# Side-chain replacements in a minibinder for a TetR-family regulator

The target is a TetR-family transcriptional regulator from Streptococcus, or possibly one domain of it: MNVRSHILDSAQELIYQNGFEATSISDITAAAKVGKGQLYHYFSSKKQIGLEVTDQLLADWQKELLENILKDSSQPQRNIGKMLDWICHAHEDQSIYYGCPVGNLIVELSTKDKDFQERLKSFIQDWQMALAANLSQLHPDWTKTKAQTEAKALIAQIQGALVLLKLSQNFNTLTELMDNLRQKCLNS

The starting binder has 89 residues: DYFDDYYLWFYMRRFRREARRLRNMADVANDPNLNPEDRRELRQELAARRPRLYRRYFRIYRRLRRYYRHNFHHHFFDYFFYFFYDFFR

This is the structural model for those sequences.
């Protein structure tokens, strides 16, 4: 049994749905069905919980996206397609589209807390680097600077698509925009 | 072809994560010091989530069995037993 992990899982769900600042310790204890004394046995503050939720989310993306899809850039067209599919599959079973869990934290916390900002920035840089390696293989005539810039632009477009999914509450918004990005990457 | 390489890992990792979350929730629900209303609510949530998890497992299993019959590798069955067997035990 791991009461600590249950508290962290409950916090992750609440933070994803409502945001970090809007989620109280009382919200977490109520969702997890634990007492505040039990929570404070494991965690010193809401900020510690938030940072651990962030670290867990980013570790999952490191494995699923960076290591498993993008790291071996020898098949860049396949890898970019798998990345876009991975994004769609992450949302296909949701009844309410809360947006990108990473993107939501970036928007909420980057101007408010340096510890969150540094973690999220570091991950986005790793994503940009992995994606740029794939784009360089796809476009041998591009400079390293061009590939980095285009990788950042693609990440921004993905994040924008997930914001618009959140607005529309219609899964077709995401699939149409990912199909559009797929065509642009394959035909450019 | 590409479905096997990363969709398998993606769905199985998400299944394992959710199964662990349900196991942790069940452990909390079995705490003898938990008040009766909170225990009832956790058990109601478990009852709602657990069948969905089994339906996801069965859907994944059928897709993999159907697909691998035509592109069969011995690794699929080792993989399947590694990820699912201990959960259902």
């Amino acid at each position: 049994m791991n009461v600590r992990s249950h508290i962290l899982d409950s916090a992750q769900e609440l933070i994803y749905q409502n945001g970090f600042e809007a989620t109280s310790i009382s919200d977490i204890t109520a969702a997890a069905k634990v007492g505040k004394g039990q929570l404070y046995h494991y965690f010193s503050s809401k900020k510690q919980i938030g940072l651990e939720v962030t670290d867990q989310l980013l570790a999952d993306w490191q494995k699923e996206l960076l290591e498993n899809i993008l790291k071996d850039s020898s098949q860049p067209q396949r890898n970019i397609g798998k990345m876009l599919d991975w994004i769609c599959h992450a949302h296909e079973d949701q009844s309410i589209y809360y947006g990108c869990p990473v993107g939501n934290l970036i928007v909420e916390l980057s101007t408010k807390d340096k510890d969150f900002q540094e973690r999220l920035k570091s991950f986005i840089q790793d994503w940009q680097m992995a994606l740029a390696a794939n784009l360089s293989q796809l476009h041998p005539d591009w400079t390293k600077t061009k590939a980095q810039t285009e990788a950042k632009a693609l990440i921004a477009q993905i994040q924008g698509a997930l914001v618009l999914l959140k607005l529309s509450q219609n899964f077709n918004t995401l699939t149409e925009l990912m199909d559009n990005l797929r065509q642009k990457c394959l035909n450019s | 072809d590409y479905f096997d390489d990363y969709y398998l890992w993606f769905y199985m990792r998400r299944f394992r994560r959710e199964a662990r979350r349900l196991r942790n929730m069940a452990d909390v629900a079995n705490d003898p010091n938990l008040n009766p209303e909170d225990r009832r609510e956790l058990r109601q949530e478990l009852a709602a989530r657990r069948p969905r998890l089994y339906r996801r497992y069965f859907r994944i299993y059928r897709r993999l069995r159907r697909y691998y019959r035509h592109n069969f590798h011995h690794h699929f069955f080792d993989y399947f037993f590694y990820f699912f067997y201990d959960f259902f035990r």

The site is mostly helical. It includes the target's Trp86 and His89, acidic residues such as Asp9, Asp60 and Glu64, and a loop bearing Lys33. The binder meets it with two helices and their connecting loop.

All structures and binding outcomes here come from computation, not measurement. Each trial makes a replacement in the binder and is compared with the parent, the best design so far.

## Trial 1: Glu41Ile

How does Glu41Ile, in helix 2, fare?

Prediction: It ranks worse. Glu41 forms a salt bridge with the target's Lys33, which isoleucine cannot do. The variant has no reliable pose, so its contacts are unknown.

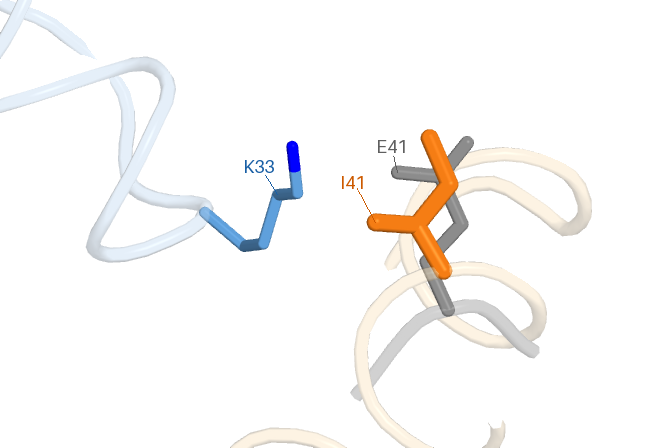
Glu41Ile beside target Lys33, with the old side chain gray, the new one orange and target residues blue. These views use one predicted model apiece and draw its polar contacts as dashes; some don't hold up in repeat predictions, and the text doesn't count them.

## Trial 2: Tyr6Glu

What does Tyr6Glu do in helix 1?

Prediction: The design ranks worse. Tyr6 rests against the target's Ile69 and Lys82 and hydrogen-bonds to the latter's backbone. With glutamate the binder cannot be placed confidently, perhaps for lack of the ring's packing surface.

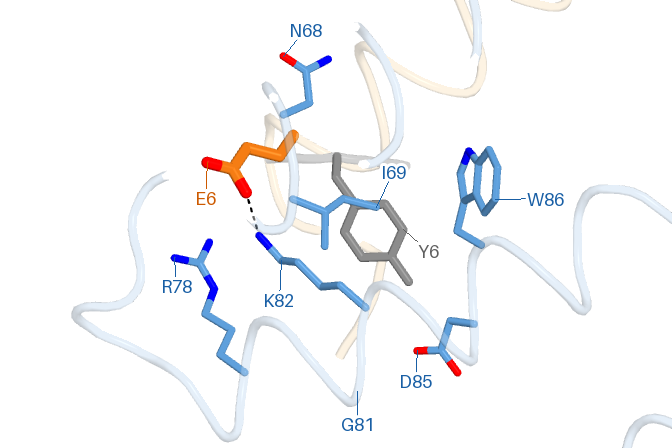
Tyr6Glu with target residues including Ile69, Lys82 and Trp86.

## Trial 3: Phe10Val

What follows from Phe10Val, also in helix 1?

Prediction: This variant is predicted to bind worse. Phe10 lies against the target's Trp86 and His89, and valine is probably too short to substitute. No dependable pose emerges.

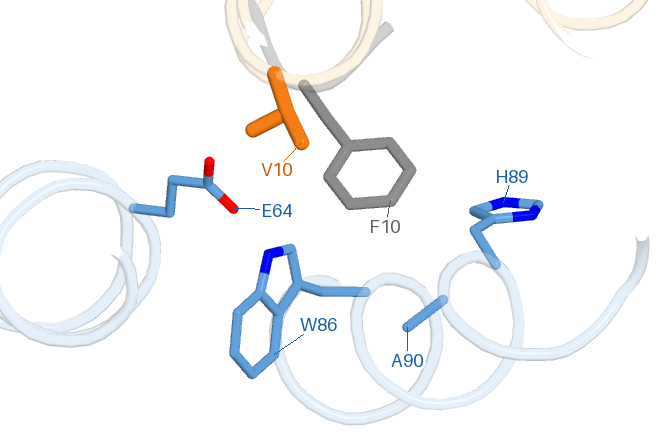
Phe10Val near target Glu64, Trp86, His89 and Ala90.

## Trial 4: Tyr67Gln

How does Tyr67Gln in helix 2 compare?

Prediction: It ranks better and becomes the parent. Neither residue touches the target steadily, so the effect is presumably indirect. Elsewhere, binder Tyr11 gains contact with target His89, and binder Arg63 forms a salt bridge with Glu92.

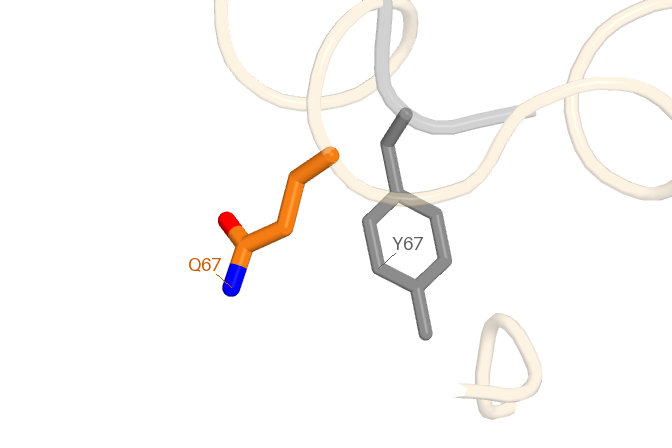
Tyr67Gln, with the old binder overlaid on the new pose and no target residue close enough to draw.

## Trial 5: Tyr6Asp

What happens with Tyr6Asp in helix 1?

Prediction: A worse ranking follows. Aspartate trades packing against the target's Asn68 and Ile69 for a salt bridge with Lys82. Both acidic replacements suggest that charge cannot compensate for losing this ring.

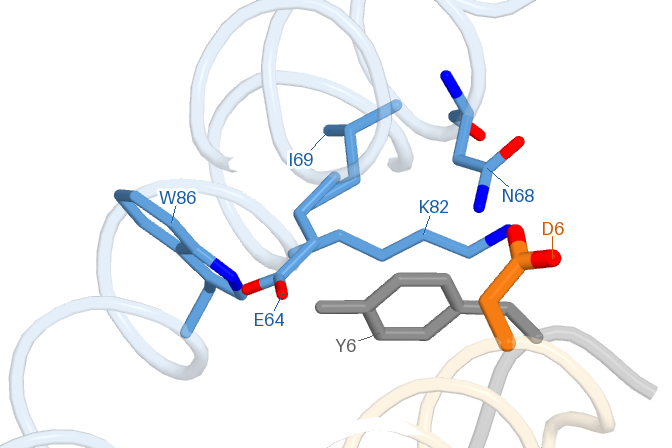
Tyr6Asp near target Asn68, Ile69 and Lys82.

## Trial 6: Arg17Lys

Does Arg17Lys in helix 1 change the ranking?

Prediction: It ranks about the same, and the parent stays. Arginine forms salt bridges with the target's Asp60 and Glu64, whereas lysine keeps only that with Asp60, which appears sufficient.

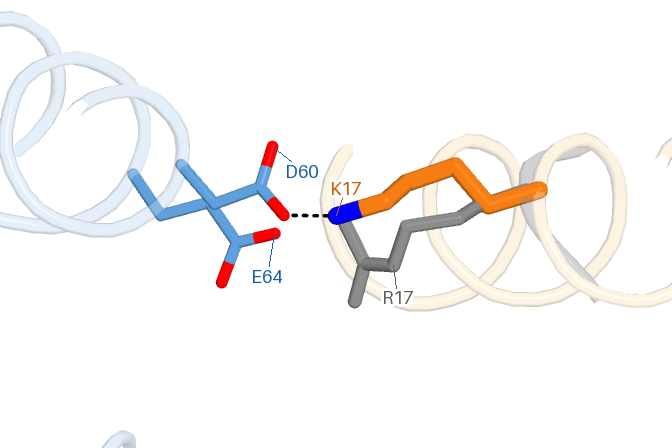
Arg17Lys with target Asp60 and Glu64.

## Trial 7: Asp38Asn

Where does Asp38Asn, in helix 2, rank?

Prediction: It ranks better and is carried forward. Both side chains lie against the target's Lys33, so this contact does not explain the gain. Binder Leu34 now touches target Val34, and binder Asn24 shifts from His6 to Asn2, suggesting a subtle reseating.

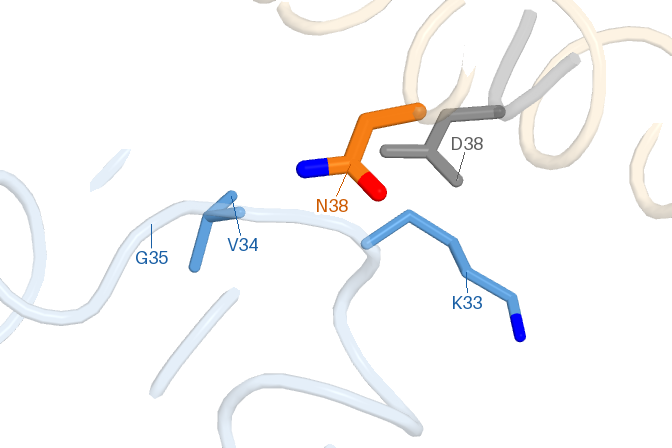
Asp38Asn beside target Lys33, Val34 and Gly35.

## Trial 8: Arg21Lys

What is the effect of Arg21Lys in helix 1?

Prediction: The ranking barely moves, so arginine stays. Lysine still touches the target's Asp9 but loses the salt bridge to it and the hydrogen bond to Gln12. Those bonds seem dispensable, though a new salt bridge from binder Arg56 to Asp93 may compensate.

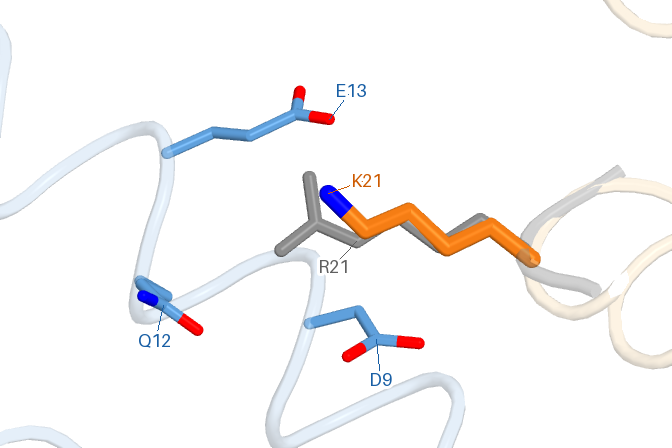
Arg21Lys near target Asp9, Gln12 and Glu13.

## Trial 9: Arg14Phe

How does the design respond to Arg14Phe in helix 1?

Prediction: It ranks level with the parent and is not kept. Arginine's salt bridge with the target's Glu64 disappears, and phenylalanine finds no steady partner. Binder Arg56 again pairs with Asp93, possibly offsetting the loss.

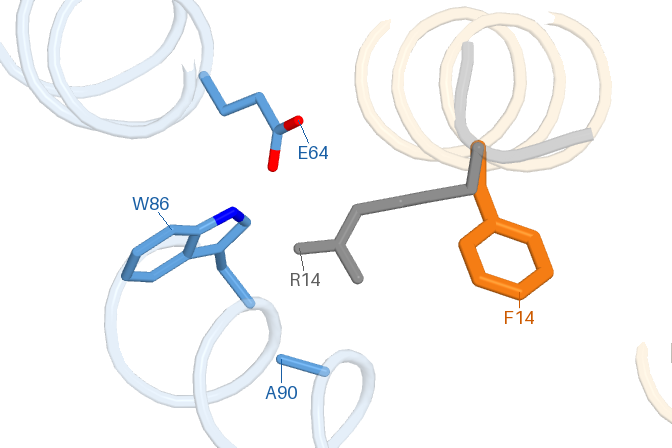
Arg14Phe with target Glu64, Trp86 and Ala90.

## Trial 10: Arg21Leu

What does Arg21Leu do in helix 1?

Prediction: The variant is predicted to bind worse. Leucine touches the target's Asp9 but loses the bonds to Asp9 and Gln12. Lysine lost them too without penalty, so positive charge near this acidic patch may matter more than any particular bond.

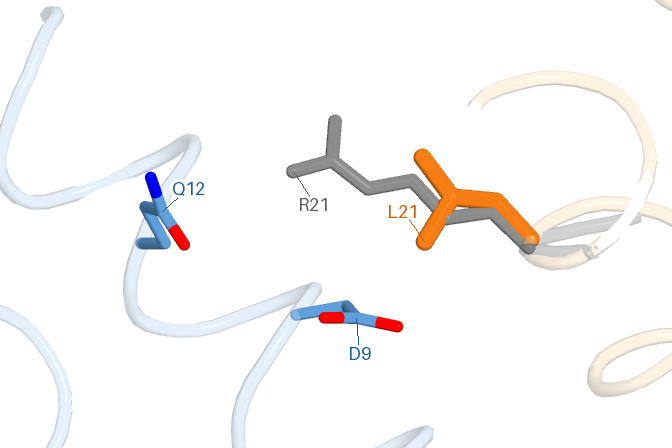
Arg21Leu beside target Asp9 and Gln12.

## Trial 11: Leu34Asp

How does Leu34Asp, in the connecting loop, fare?

Prediction: It ranks worse. Leucine's contact with the target's Val34 gives way to a hydrogen bond with Gln38. A nonpolar side chain probably suits the valine better than a charged one.

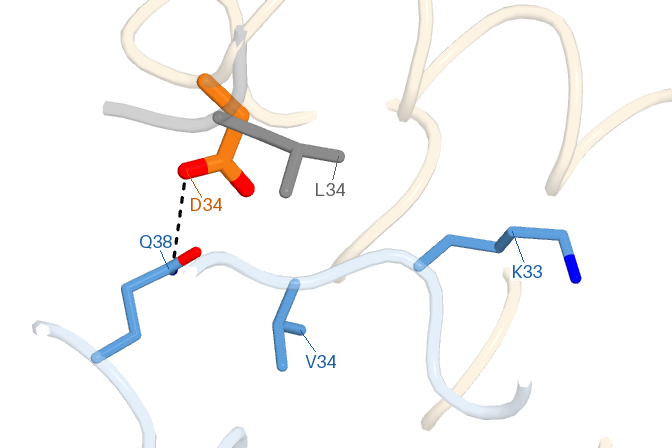
Leu34Asp near target Lys33, Val34 and Gln38.

## Trial 12: Arg13Tyr

What comes of Arg13Tyr in helix 1?

Prediction: The ranking is essentially unchanged, and the parent stands. Arginine forms salt bridges with the target's Asp60 and Glu64 but sits near the like-charged Lys63. Tyrosine rests against these residues and hydrogen-bonds to Asp60, so relief from repulsion may balance the lost attraction.

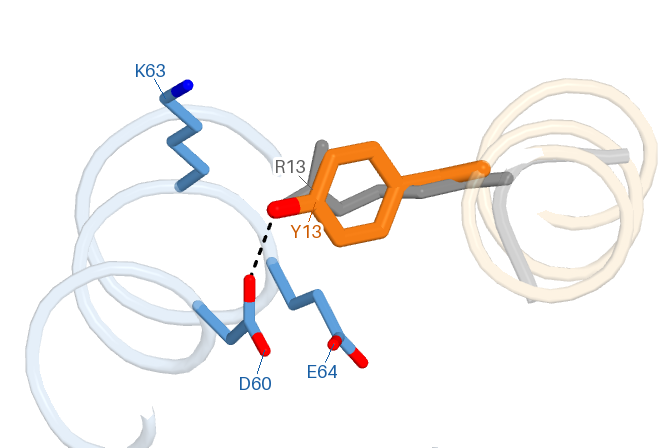
Arg13Tyr with target Asp60, Lys63 and Glu64.

## Trial 13: Tyr7Phe

How does Tyr7Phe in helix 1 compare?

Prediction: It is predicted to bind better and becomes the parent. Removing the hydroxyl ends a hydrogen bond with the target's Asp85, but the ring still touches Asp85 and His89 and now reaches Lys82 and Trp86. Broader packing apparently outweighs both that bond and the salt bridge lost between binder Arg17 and Glu64.

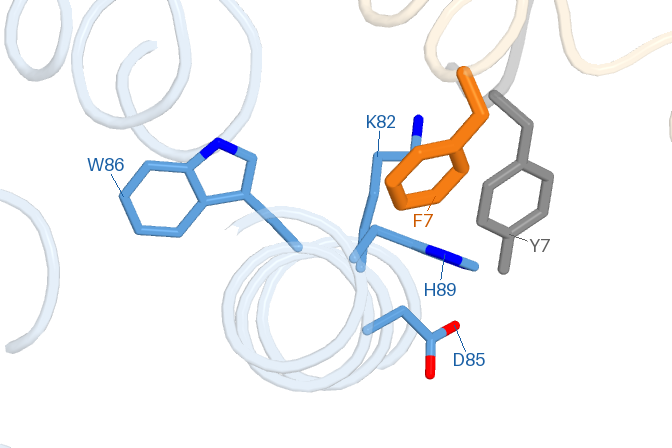
Tyr7Phe among target Lys82, Asp85, Trp86 and His89.

## Trial 14: Phe10Gln

What is the outcome of Phe10Gln in helix 1?

Prediction: It ranks far worse. Phenylalanine nestles among the target's Glu64, Trp86, His89 and Ala90, while glutamine only grazes Glu64, Asn68 and Trp86. Together with the valine result, this points to a need for a large nonpolar side chain.

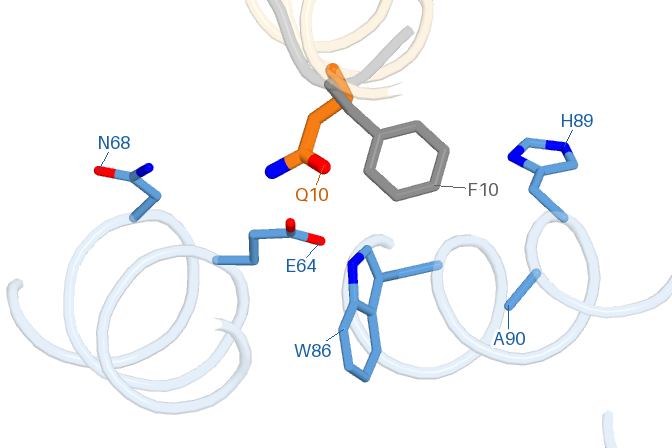
Phe10Gln with target residues including Trp86, His89 and Ala90.

## Trial 15: Arg56Gln

Where does Arg56Gln, in helix 2, rank?

Prediction: The design ranks far worse. Arginine merely brushes the target's Glu92 and Asp93, and glutamine makes no lasting contact, a difference too small to explain the drop. Binder Phe7 also loses Trp86, and binder Tyr6 and Arg21 lose hydrogen bonds, hinting at a wider shift.

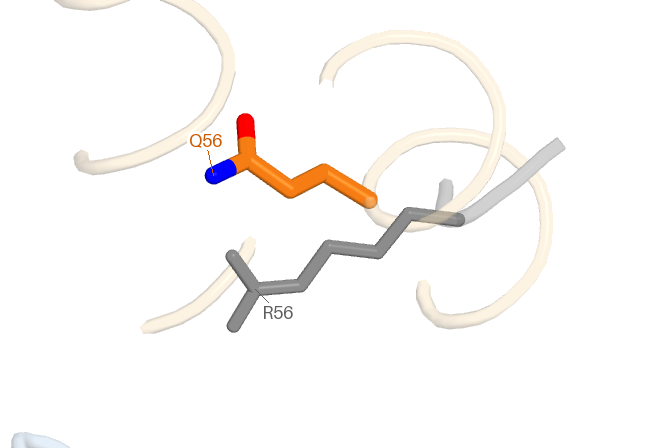
Arg56Gln, with the old binder superimposed on the new pose and no target residue near enough to show.

## Trial 16: Asn33Ala

Does Asn33Ala in the connecting loop alter the ranking?

Prediction: It ranks about the same and is not adopted. Neither side chain has a steady target contact, consistent with a tolerant position.

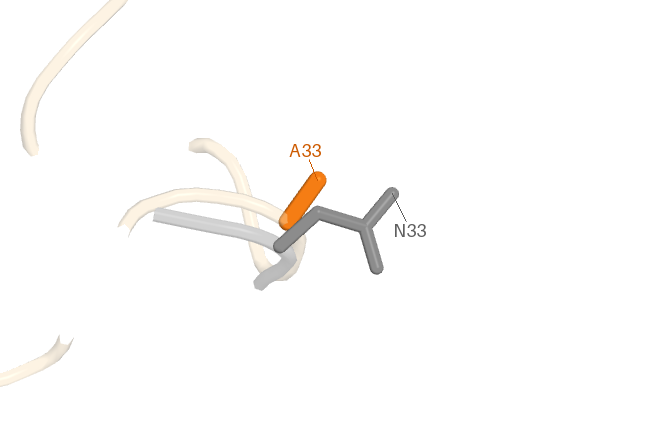
Asn33Ala, with no target residue within drawing distance.

## Trial 17: Tyr11Trp

What happens with Tyr11Trp in helix 1?

Prediction: This design ranks worse. Tyrosine hydrogen-bonds to the target's His89 and Glu92, whereas tryptophan only leans against them. Binder Tyr6 and Phe7 also lose contacts, so the larger ring may unsettle its neighbors.

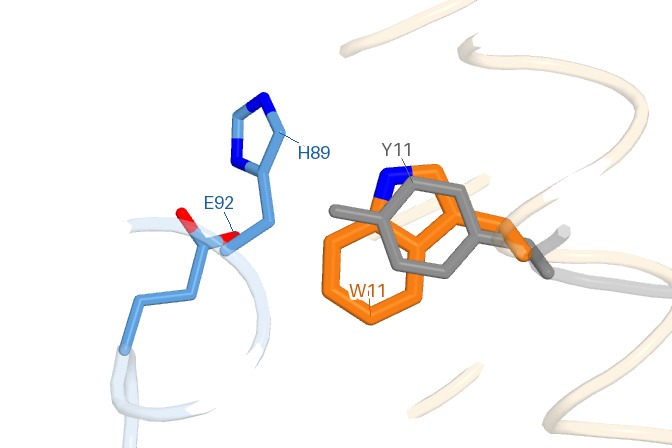
Tyr11Trp beside target His89 and Glu92.

## The final design

The best design carries Tyr7Phe/Asp38Asn/Tyr67Gln. It ranks far better than the start, and its interface is predicted with confidence.

Its sequence is: DYFDDYFLWFYMRRFRREARRLRNMADVANDPNLNPENRRELRQELAARRPRLYRRYFRIYRRLRRQYRHNFHHHFFDYFFYFFYDFFR

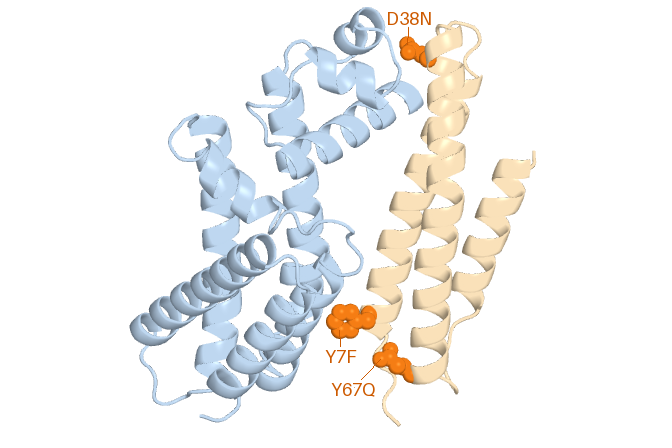
The final complex, with the target pale blue, the binder pale orange and side chains that differ from the start as orange spheres.

## What this target wants from a binder

The predictions favor an aromatic cluster on helix 1: binder Tyr6 against the target's Asn68 and Ile69, Phe7 and Phe10 against Trp86 and His89, and Tyr11 hydrogen-bonding to His89 and Glu92. They disfavor acids at position 6, small or polar residues at 10, and tryptophan at 11.

Further along, they favor a positive side chain at binder position 21, near the target's Asp9. Positions 13, 14 and 17, facing Asp60 or Glu64, each tolerate the replacement tried. At the target's loop, the preference is for nonpolar binder Leu34 against Val34, with neutral Asn38 and acidic Glu41 beside Lys33. Avoid adding charge at 34 or removing it at 41.

Finally, the predictions favor keeping binder Arg56 and Gln67, although direct contacts explain neither preference.